User: The target is the MI domain of pre-mRNA-splicing factor CWC22 from Debaryomyces hansenii.

Target sequence: NYQKTVYLTVMSSMSSDEAVHKLIKLNFKKSNEEKYKNNEILVDMIIKCCSQEKTYSKYYGVIGEKLCSMNKSWHTIFIDTFKKYYSTIHQFETNSLRNIGKFFGHLFASDKLAIERSWNVIR

Starting antibody Fv, with heavy (HC) and light (LC) chains each numbered sequentially: VH: QVQLVQSGAEVKKPGASVKVSCKASGYDFIEYNMNWVRQAPRQGLEWMGMIIIFNGETRYAQKFKDRVTMTRDTSTSTVYMELSSLRSEDTAVYYCARQPLRPQGFALDYWGQGTLVTVSS VL: DIVMTQTPLSLSVTPGQPASISCRSSESLEASDYPIRLYWYLHKPGQPPQLLIYLVSNRASGVPDRFSGSGSGTDFTLKISRVEAEDVGVYYCMQANRYPFTFGGGTKVEIK

Computed backbone of the complex, before any changes:
Amino acid sequence: NYQKTVYLTVMSSMSSDEAVHKLIKLNFKKSNEEKYKNNEILVDMIIKCCSQEKTYSKYYGVIGEKLCSMNKSWHTIFIDTFKKYYSTIHQFETNSLRNIGKFFGHLFASDKLAIERSWNVIR
Amino acid sequence: QVQLVQSGAEVKKPGASVKVSCKASGYDFIEYNMNWVRQAPRQGLEWMGMIIIFNGETRYAQKFKDRVTMTRDTSTSTVYMELSSLRSEDTAVYYCARQPLRPQGFALDYWGQGTLVTVSS
Amino acid sequence: DIVMTQTPLSLSVTPGQPASISCRSSESLEASDYPIRLYWYLHKPGQPPQLLIYLVSNRASGVPDRFSGSGSGTDFTLKISRVEAEDVGVYYCMQANRYPFTFGGGTKVEIK
Repeated sequence: NYQKTVYLTVMSSMSSDEAVHKLIKLNFKKSNEEKYKNNEILVDMIIKCCSQEKTYSKYYGVIGEKLCSMNKSWHTIFIDTFKKYYSTIHQFETNSLRNIGKFFGHLFASDKLAIERSWNVIR
Repeated sequence: QVQLVQSGAEVKKPGASVKVSCKASGYDFIEYNMNWVRQAPRQGLEWMGMIIIFNGETRYAQKFKDRVTMTRDTSTSTVYMELSSLRSEDTAVYYCARQPLRPQGFALDYWGQGTLVTVSS
Repeated sequence: DIVMTQTPLSLSVTPGQPASISCRSSESLEASDYPIRLYWYLHKPGQPPQLLIYLVSNRASGVPDRFSGSGSGTDFTLKISRVEAEDVGVYYCMQANRYPFTFGGGTKVEIK
């Protein structure tokens, strides 16, 4: 299935550049609507892979940076995914939460991901 | 328990082909990659190439690119390495070696017992 | 291709004494998004090679703590704190920073 393909692609790639290249090719021939849905699943899978490691790996952050900077739809997907994870933060174990936090922290620090100030204040 | 069992020794003439099999057991076959490494007499280890099991993608060392084909059969958990246009310098022990995914990187963590291929006229 | 140069070519070690093996790569193995992909293997007579150290300094399962790895950039070292009879064989370093993966020429360790 698509989730397993994304997982194995991320885990078998030599570099973040290779991973990104292979990941965007998974949906090359798909419609824009289908691409968007699949890319939402793809971003969730990247974060899941990241959250399951013992410690945070820059590999995932660099993948996220490159995807976020490709176009507006990727940026929107990452923002929506951040909001989703933030609203369900209590469901995660401490280690997973640390890795997820470092992942999004990496993206925000790189200036590739930006979120409205009002949203941050509400938290 | 992880096992990689390779096919038996082969004797070939120059110009022939050889196909070595490597049957895997004791782990989830598609979640690892497989590499092939050979050692000629009195020589060191030489990486030949690898296959990504889940999708069949291969990478070959340039030296072997035109002569080697690596394939896998997920229904039998078996990887094959075929080397064509054999020369006497291809006489070597050929090993399959399992490659875990991240986070261990590209280590070759478990090796088959080796298959001696002798090329003689 | 990345050339891996090992020194010495052979070591003859008194049991219980330390041993040190050097591995130098023809270019830096540093990367910004992944750890250094430098590995050590031991090839004992009559056995297939076995993984000793992965990612420079991590011992593989079952490897005694007398084995340690270190290094960065282009210079890497495998140390055996006290050589035992079972450590005899040929040691190889390998890089997996880019294809093709390449091994050092090997270092034969013998007991005096």

Model: All structures and binding outcomes here are computed predictions, not measurements.

User: Does LC N97T favour binding or disfavour it?

Model: Neither, the prediction suggests, so the starting design remains the baseline. LC Asn97 in CDR-L3 only grazes target Met14, and threonine does the same. LC Tyr34 stops resting against target Ser15, at no evident cost.

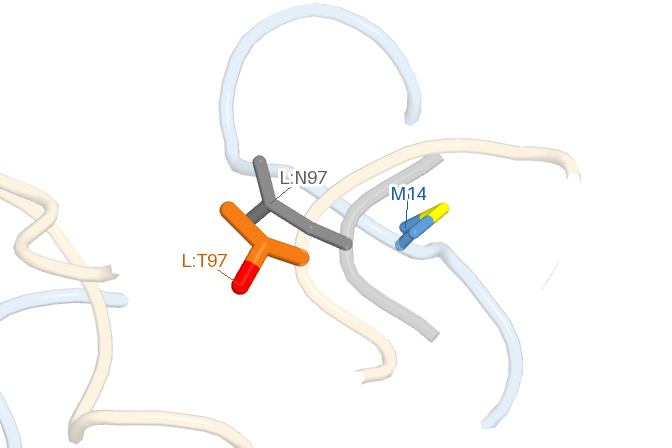
LC N97T beside target Met14, with the old side chain gray, the new one orange and the target blue. Only one of the repeated predictions is pictured each time, with dashes for its possible hydrogen bonds; a bond that most other predictions lack is treated as absent in the text.

User: Does HC F54H tend to improve binding or spoil it?

Model: It is predicted to do neither, and the baseline stands. HC Phe54 in CDR-H2 lies against target Leu8, as does histidine. A smaller, more polar ring seems able to cover this leucine about as well.

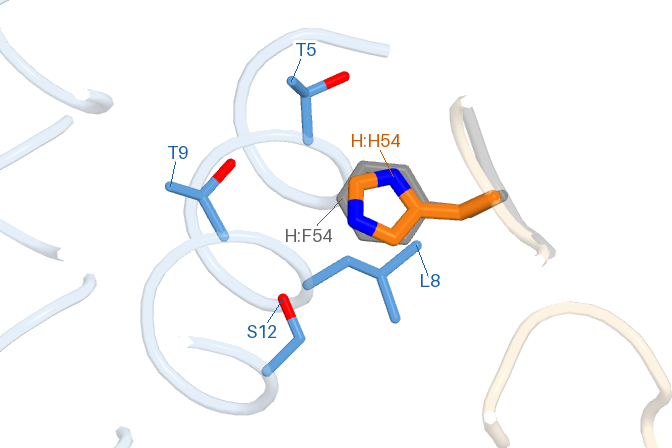
HC F54H with target Thr5, Leu8, Thr9 and Ser12.

User: Is HC P103F predicted to improve on the baseline?

Model: No, it is a step backward and is dropped. HC Pro103 in CDR-H3 just brushes target Glu53, whereas phenylalanine presses against target Met11, Glu53, Tyr59 and Tyr60. However, LC Asp33 loses its backbone hydrogen bond with target Tyr59. The bulky ring may shift the fit, or the loop may need proline's rigidity.

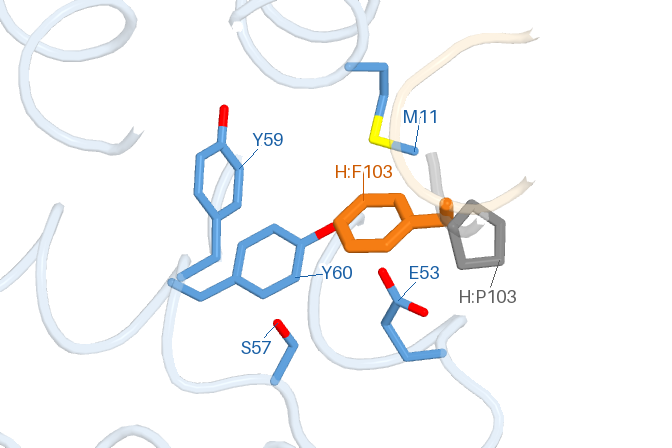
HC P103F among target Met11, Glu53, Tyr59 and Tyr60.

User: If the baseline acquires LC R37W and LC R98K, which way does binding move?

Model: Upward, by the prediction, and this becomes the baseline. LC Arg37 in CDR-L1 lies against target Met14 and hydrogen-bonds to its backbone; in this model tryptophan keeps only the packing. LC position 98 hardly reaches that methionine as either arginine or lysine.

Elsewhere, HC Arg59 loses both its salt bridge to target Glu18 and its proximity to the like-charged target Lys22, while LC Phe101 comes off target Met14. A broad indole ring suits methionine's flexible, sulfur-containing side chain, which could explain the gain, but neither swap is tested alone.

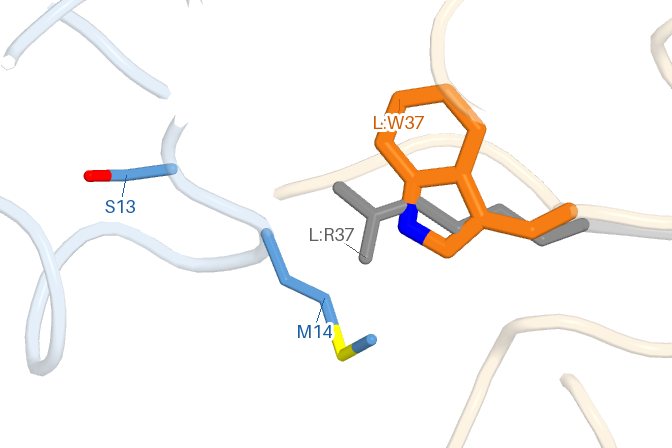
LC R37W beside target Ser13 and Met14.

User: Does HC E57D help binding or hinder it?

Model: Neither, it seems from the model, so glutamate stays. In this baseline, HC Glu57 in CDR-H2 makes only marginal contact with target Lys22. The shorter aspartate has no stable partner, but there is apparently little to lose.

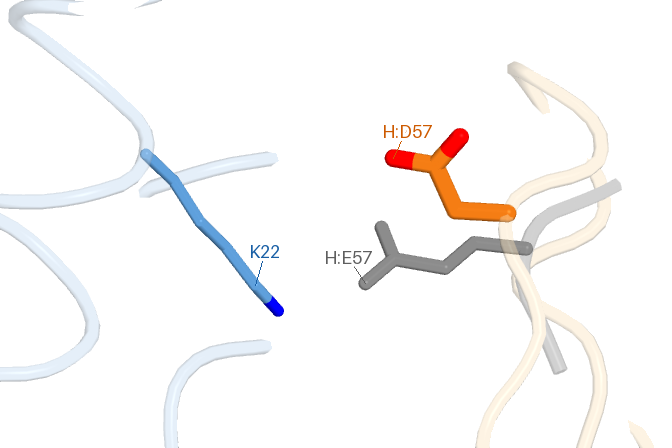
HC E57D near target Lys22.

User: Do HC E31K and HC N33L together tend to improve binding or spoil it?

Model: They are predicted to spoil it, and the pair is dropped. In CDR-H1, HC Glu31 skims target Lys4 and Leu8, while lysine makes no lasting contact. HC position 33 grazes target Ser12 before and after. HC Arg59 regains its salt bridge to target Glu18 and HC Pro103 settles against target Met11, so the contacts do not readily explain the decline.

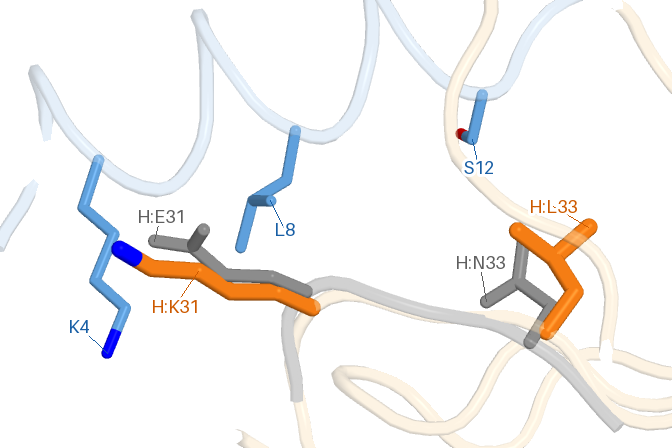
HC E31K and HC N33L with target Lys4, Leu8 and Ser12.

User: Is HC E31K paired with LC A96I predicted to be an improvement?

Model: Yes, a slight one, and both swaps enter the baseline. LC Ala96 in CDR-L3 scarcely reaches target Met14, but the larger isoleucine sits against it. HC Lys31 again gives up glutamate's faint contacts. HC Pro103 gains packing with target Met11 and HC Phe106 with target Ser12, although HC Arg59 moves near the positive target Lys22.

A fuller hydrophobic enclosure of target Met14 is a plausible cause. The result also casts suspicion on HC N33L in the previous round, though none of these swaps is isolated.

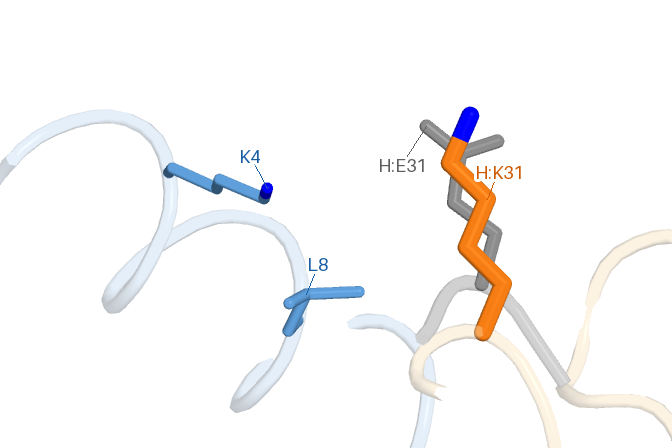
HC E31K near target Lys4 and Leu8.

User: If this baseline now takes LC N97T, where does binding go?

Model: Slightly upward in the prediction, so the swap is carried forward. Neither asparagine nor threonine holds a contact with the target here, leaving the gain unexplained. The same swap is neutral in the starting design, so its effect may depend on its altered neighbours, LC Ile96 and Lys98.

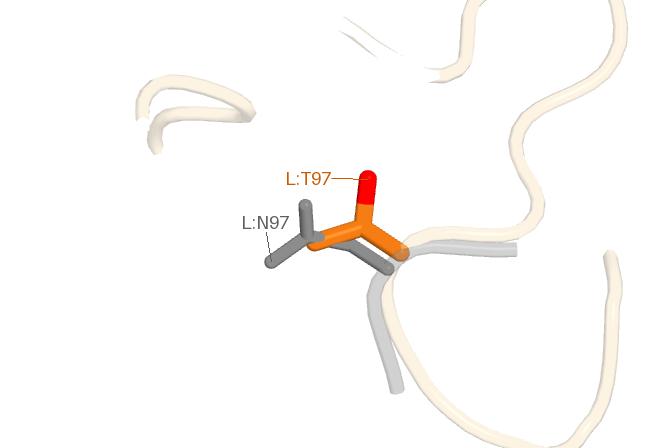
LC N97T, with no target residue close enough to be drawn.

User: Does LC Y99W favour binding or disfavour it?

Model: Neither, as modelled, and tyrosine stays. Both rings at this CDR-L3 position lean on target Met14. Tyrosine probably already supplies the aromatic surface that the methionine can use on this side.

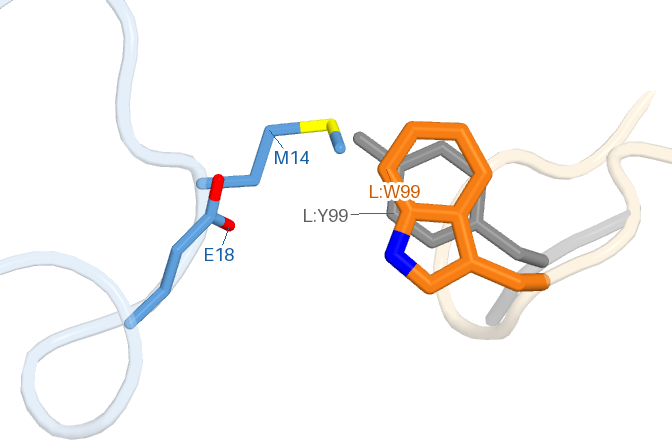
LC Y99W with target Met14 and Glu18.

User: Do HC L101M and LC F101M tend to strengthen binding or weaken it?

Model: They are expected to weaken it, so neither is kept. In CDR-H3, methionine covers target Met11 and Ser12 just as HC Leu101 does. In CDR-L3, LC Phe101 is back against target Met14 in the baseline, and its replacement loses that contact.

HC Pro103 also leaves target Met11, and LC Trp37 loses a hydrogen bond that it makes in this baseline to the target Met14 backbone. HC Arg59 regains its salt bridge to target Glu18. Looser packing around both target methionines may be responsible, but the blame cannot be divided between the swaps.

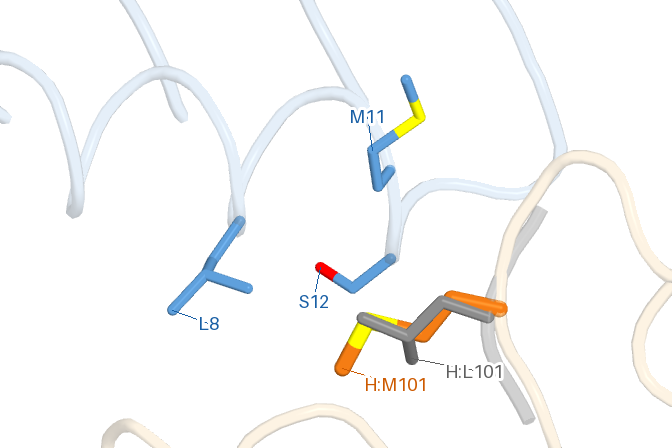
HC L101M with target Leu8, Met11 and Ser12.

User: Is HC F54T with LC D33L predicted to beat the baseline?

Model: No, it is a large step backward and is discarded. In the baseline, HC Phe54 covers target Leu8 and Thr9. LC Asp33 in CDR-L1 hydrogen-bonds to the side chain and backbone of target Ser16, shares a backbone hydrogen bond with target Tyr59 and rests against target Val62.

The variant cannot be placed reliably on the target, so its contacts are unknown. Leucine's side chain cannot hydrogen-bond and threonine offers less surface than a ring, so either swap or both could remove an anchor.

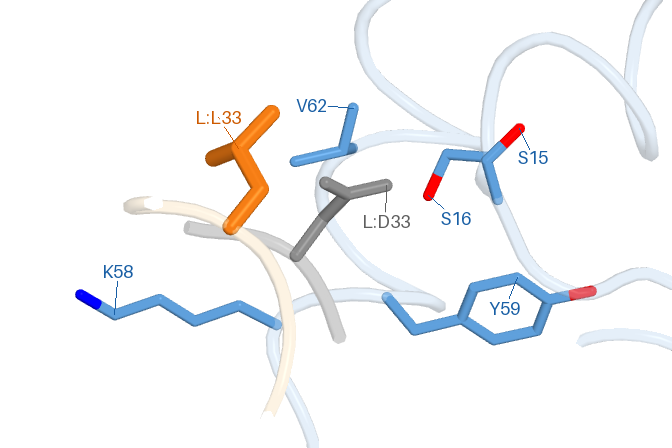
LC D33L with target Ser15, Ser16, Lys58, Tyr59 and Val62.

User: Suppose the baseline acquires LC A31G. Which way does binding move?

Model: Probably nowhere; the prediction stays flat and alanine remains. Neither residue at this CDR-L1 position engages the target. The hydrogen bonds from LC Asp33 to target Tyr59 and from LC Trp37 to target Met14 disappear, which suggests that neither is essential.

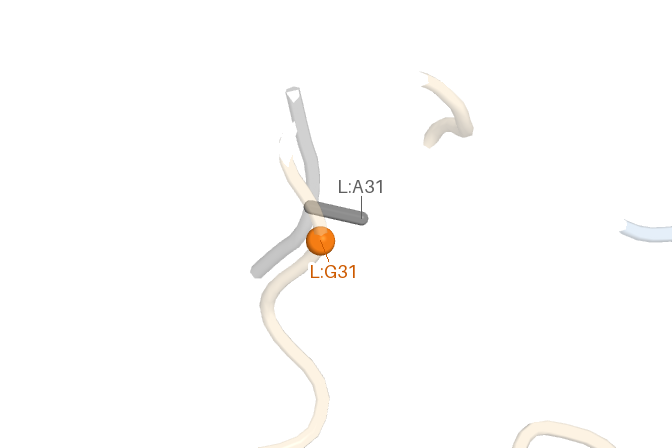
LC A31G, with no target residue near enough to show.

User: Does HC R59D work for binding or against it?

Model: Neither, according to the model, so the baseline holds. HC Arg59 in CDR-H2 sits near target Lys22, positive beside positive. Aspartate removes that pairing but forms no steady contact of its own. The repulsion is perhaps too weak to matter.

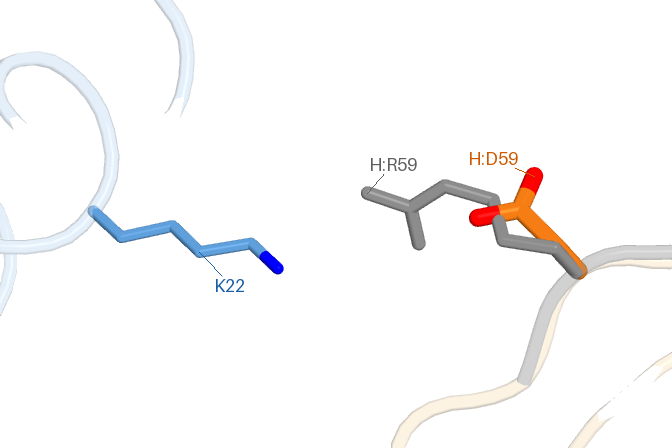
HC R59D near target Lys22.

User: Do HC R102Y and LC W37Y tend to improve binding or spoil it?

Model: They are predicted to spoil it badly and are dropped. HC Arg102 in CDR-H3 lies along target Met11 and Tyr59, shares a backbone hydrogen bond with that methionine, and bonds to the backbone of target Ser13 and Met14. Tyrosine loses those last bonds but keeps the rest, adding packing with target Tyr60 and a hydrogen bond to target Ser57.

LC Tyr37 preserves tryptophan's contacts with target Met14. That points toward the loss of arginine, whose guanidinium can donate to several backbone carbonyls at once, though the LC swap may contribute.

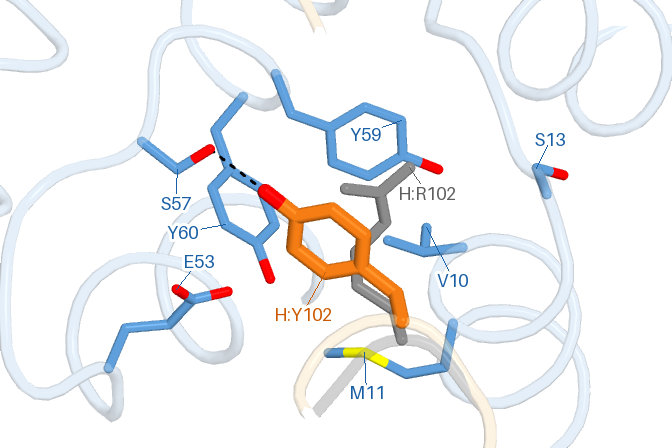
HC R102Y with target Met11, Ser13, Ser57, Tyr59 and Tyr60.

User: Is HC R102S with LC W37R predicted to be an improvement?

Model: No, it is far worse, and the baseline is unchanged. HC Ser102 retains only the backbone hydrogen bond with target Met11. LC Arg37 bonds to the target Met14 backbone but lacks tryptophan's packing, and LC Ile96 loses its hold on that residue too.

New contacts appear from HC Ile30, Pro103 and Gln104 to target Lys4, Tyr59 and Glu53, respectively, but apparently do not compensate. Both replacements for HC Arg102 lose its bonds to target Ser13 and Met14, a plausible common cause, although both variants also lack LC Trp37.

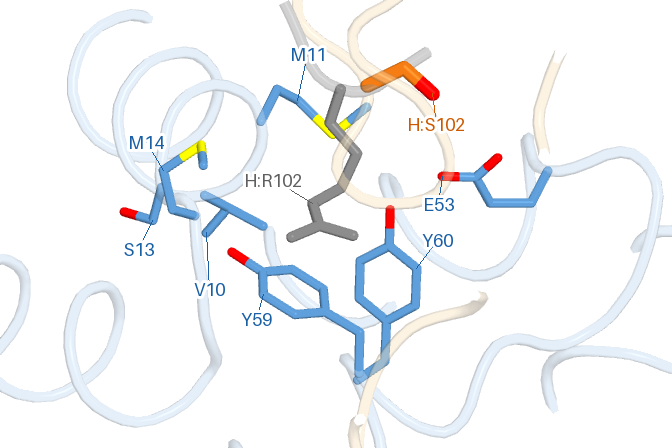
HC R102S with target Met11, Ser13, Met14 and Tyr59.

User: If the baseline takes HC K31M and HC I52Y, where does binding go?

Model: It most likely stays level, as computed, so neither is adopted. HC Lys31 just brushes target Leu8, whereas methionine lies against target Tyr7 and Leu8. HC Ile52 in CDR-H2 skims target Ser12 and Lys22, whereas tyrosine presses on that serine and hydrogen-bonds to target Glu18 and Lys22.

Meanwhile, HC Glu57 loses the salt bridge it has to target Lys22 in this baseline, and LC Asp33 its backbone bond with target Tyr59. The gains and losses may cancel.

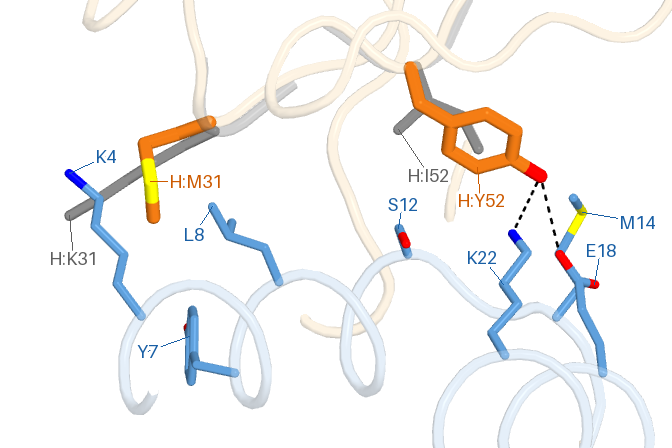
HC I52Y and HC K31M with target Tyr7, Leu8, Ser12, Glu18 and Lys22.

User: Do LC Y34H and LC I96V favour binding or disfavour it?

Model: Neither, the prediction indicates, and the baseline stays. LC Tyr34 in CDR-L1 rests on target Ser15, while histidine only grazes target Met14. LC Val96 still sits against that methionine, so a smaller branched side chain seems adequate.

HC Ile30 and Lys31 gain packing with target Lys4 and Leu8, respectively, and HC Glu57 nears the like-charged target Glu18. HC Arg102 loses its bond to target Met14, and LC Asp33 its contacts with target Tyr59 and Val62. Their respective bonds to target Ser13 and Ser16 survive and may matter more.

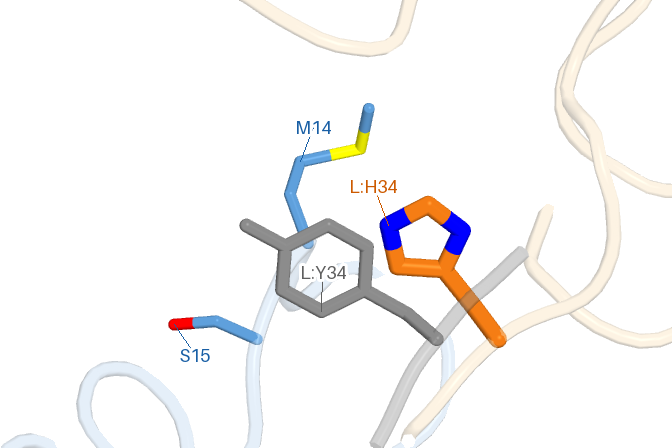
LC Y34H beside target Met14 and Ser15.

User: Which design is best overall?

Model: The baseline carrying HC E31K with LC R37W, A96I, N97T and R98K. It is predicted to bind far better than the start, and its interface is modelled with confidence.

Final sequence: VH: QVQLVQSGAEVKKPGASVKVSCKASGYDFIKYNMNWVRQAPRQGLEWMGMIIIFNGETRYAQKFKDRVTMTRDTSTSTVYMELSSLRSEDTAVYYCARQPLRPQGFALDYWGQGTLVTVSS VL: DIVMTQTPLSLSVTPGQPASISCRSSESLEASDYPIWLYWYLHKPGQPPQLLIYLVSNRASGVPDRFSGSGSGTDFTLKISRVEAEDVGVYYCMQITKYPFTFGGGTKVEIK

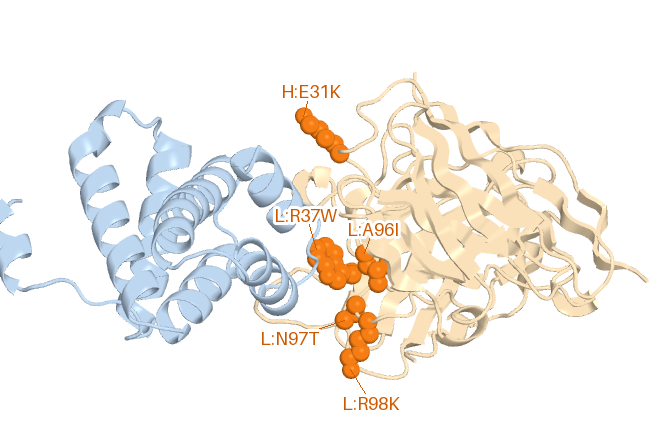
The whole final complex, with the target pale blue, the binder pale orange and side chains that differ from the start as orange spheres.

User: What does this target want from a binder?

Model: The predictions favour an aromatic and hydrophobic enclosure for target Met14, built from LC Trp37, Ile96, Tyr99 and Phe101 with HC Phe106. Beside it, HC Leu101 and Pro103 cover target Met11, and a ring at HC position 54 covers target Leu8. Histidine is tolerated there, as are tryptophan at LC position 99 and, in a paired swap, valine at LC position 96.

They also favour keeping two polar anchors: HC Arg102, donating hydrogen bonds to the target backbone around Ser13, and LC Asp33, accepting them from target Ser16. Every large predicted loss involves replacing one of these, though always alongside another swap.

The predictions argue against a bulky ring in place of HC Pro103, methionines at position 101 of both chains, and the HC E31K and N33L pair. Adjusting charges or adding hydrogen bonds near target Glu18 and Lys22 brings no clear predicted gain. Extra contacts appear to be worth less than a snug fit around target Met14 with the anchors intact.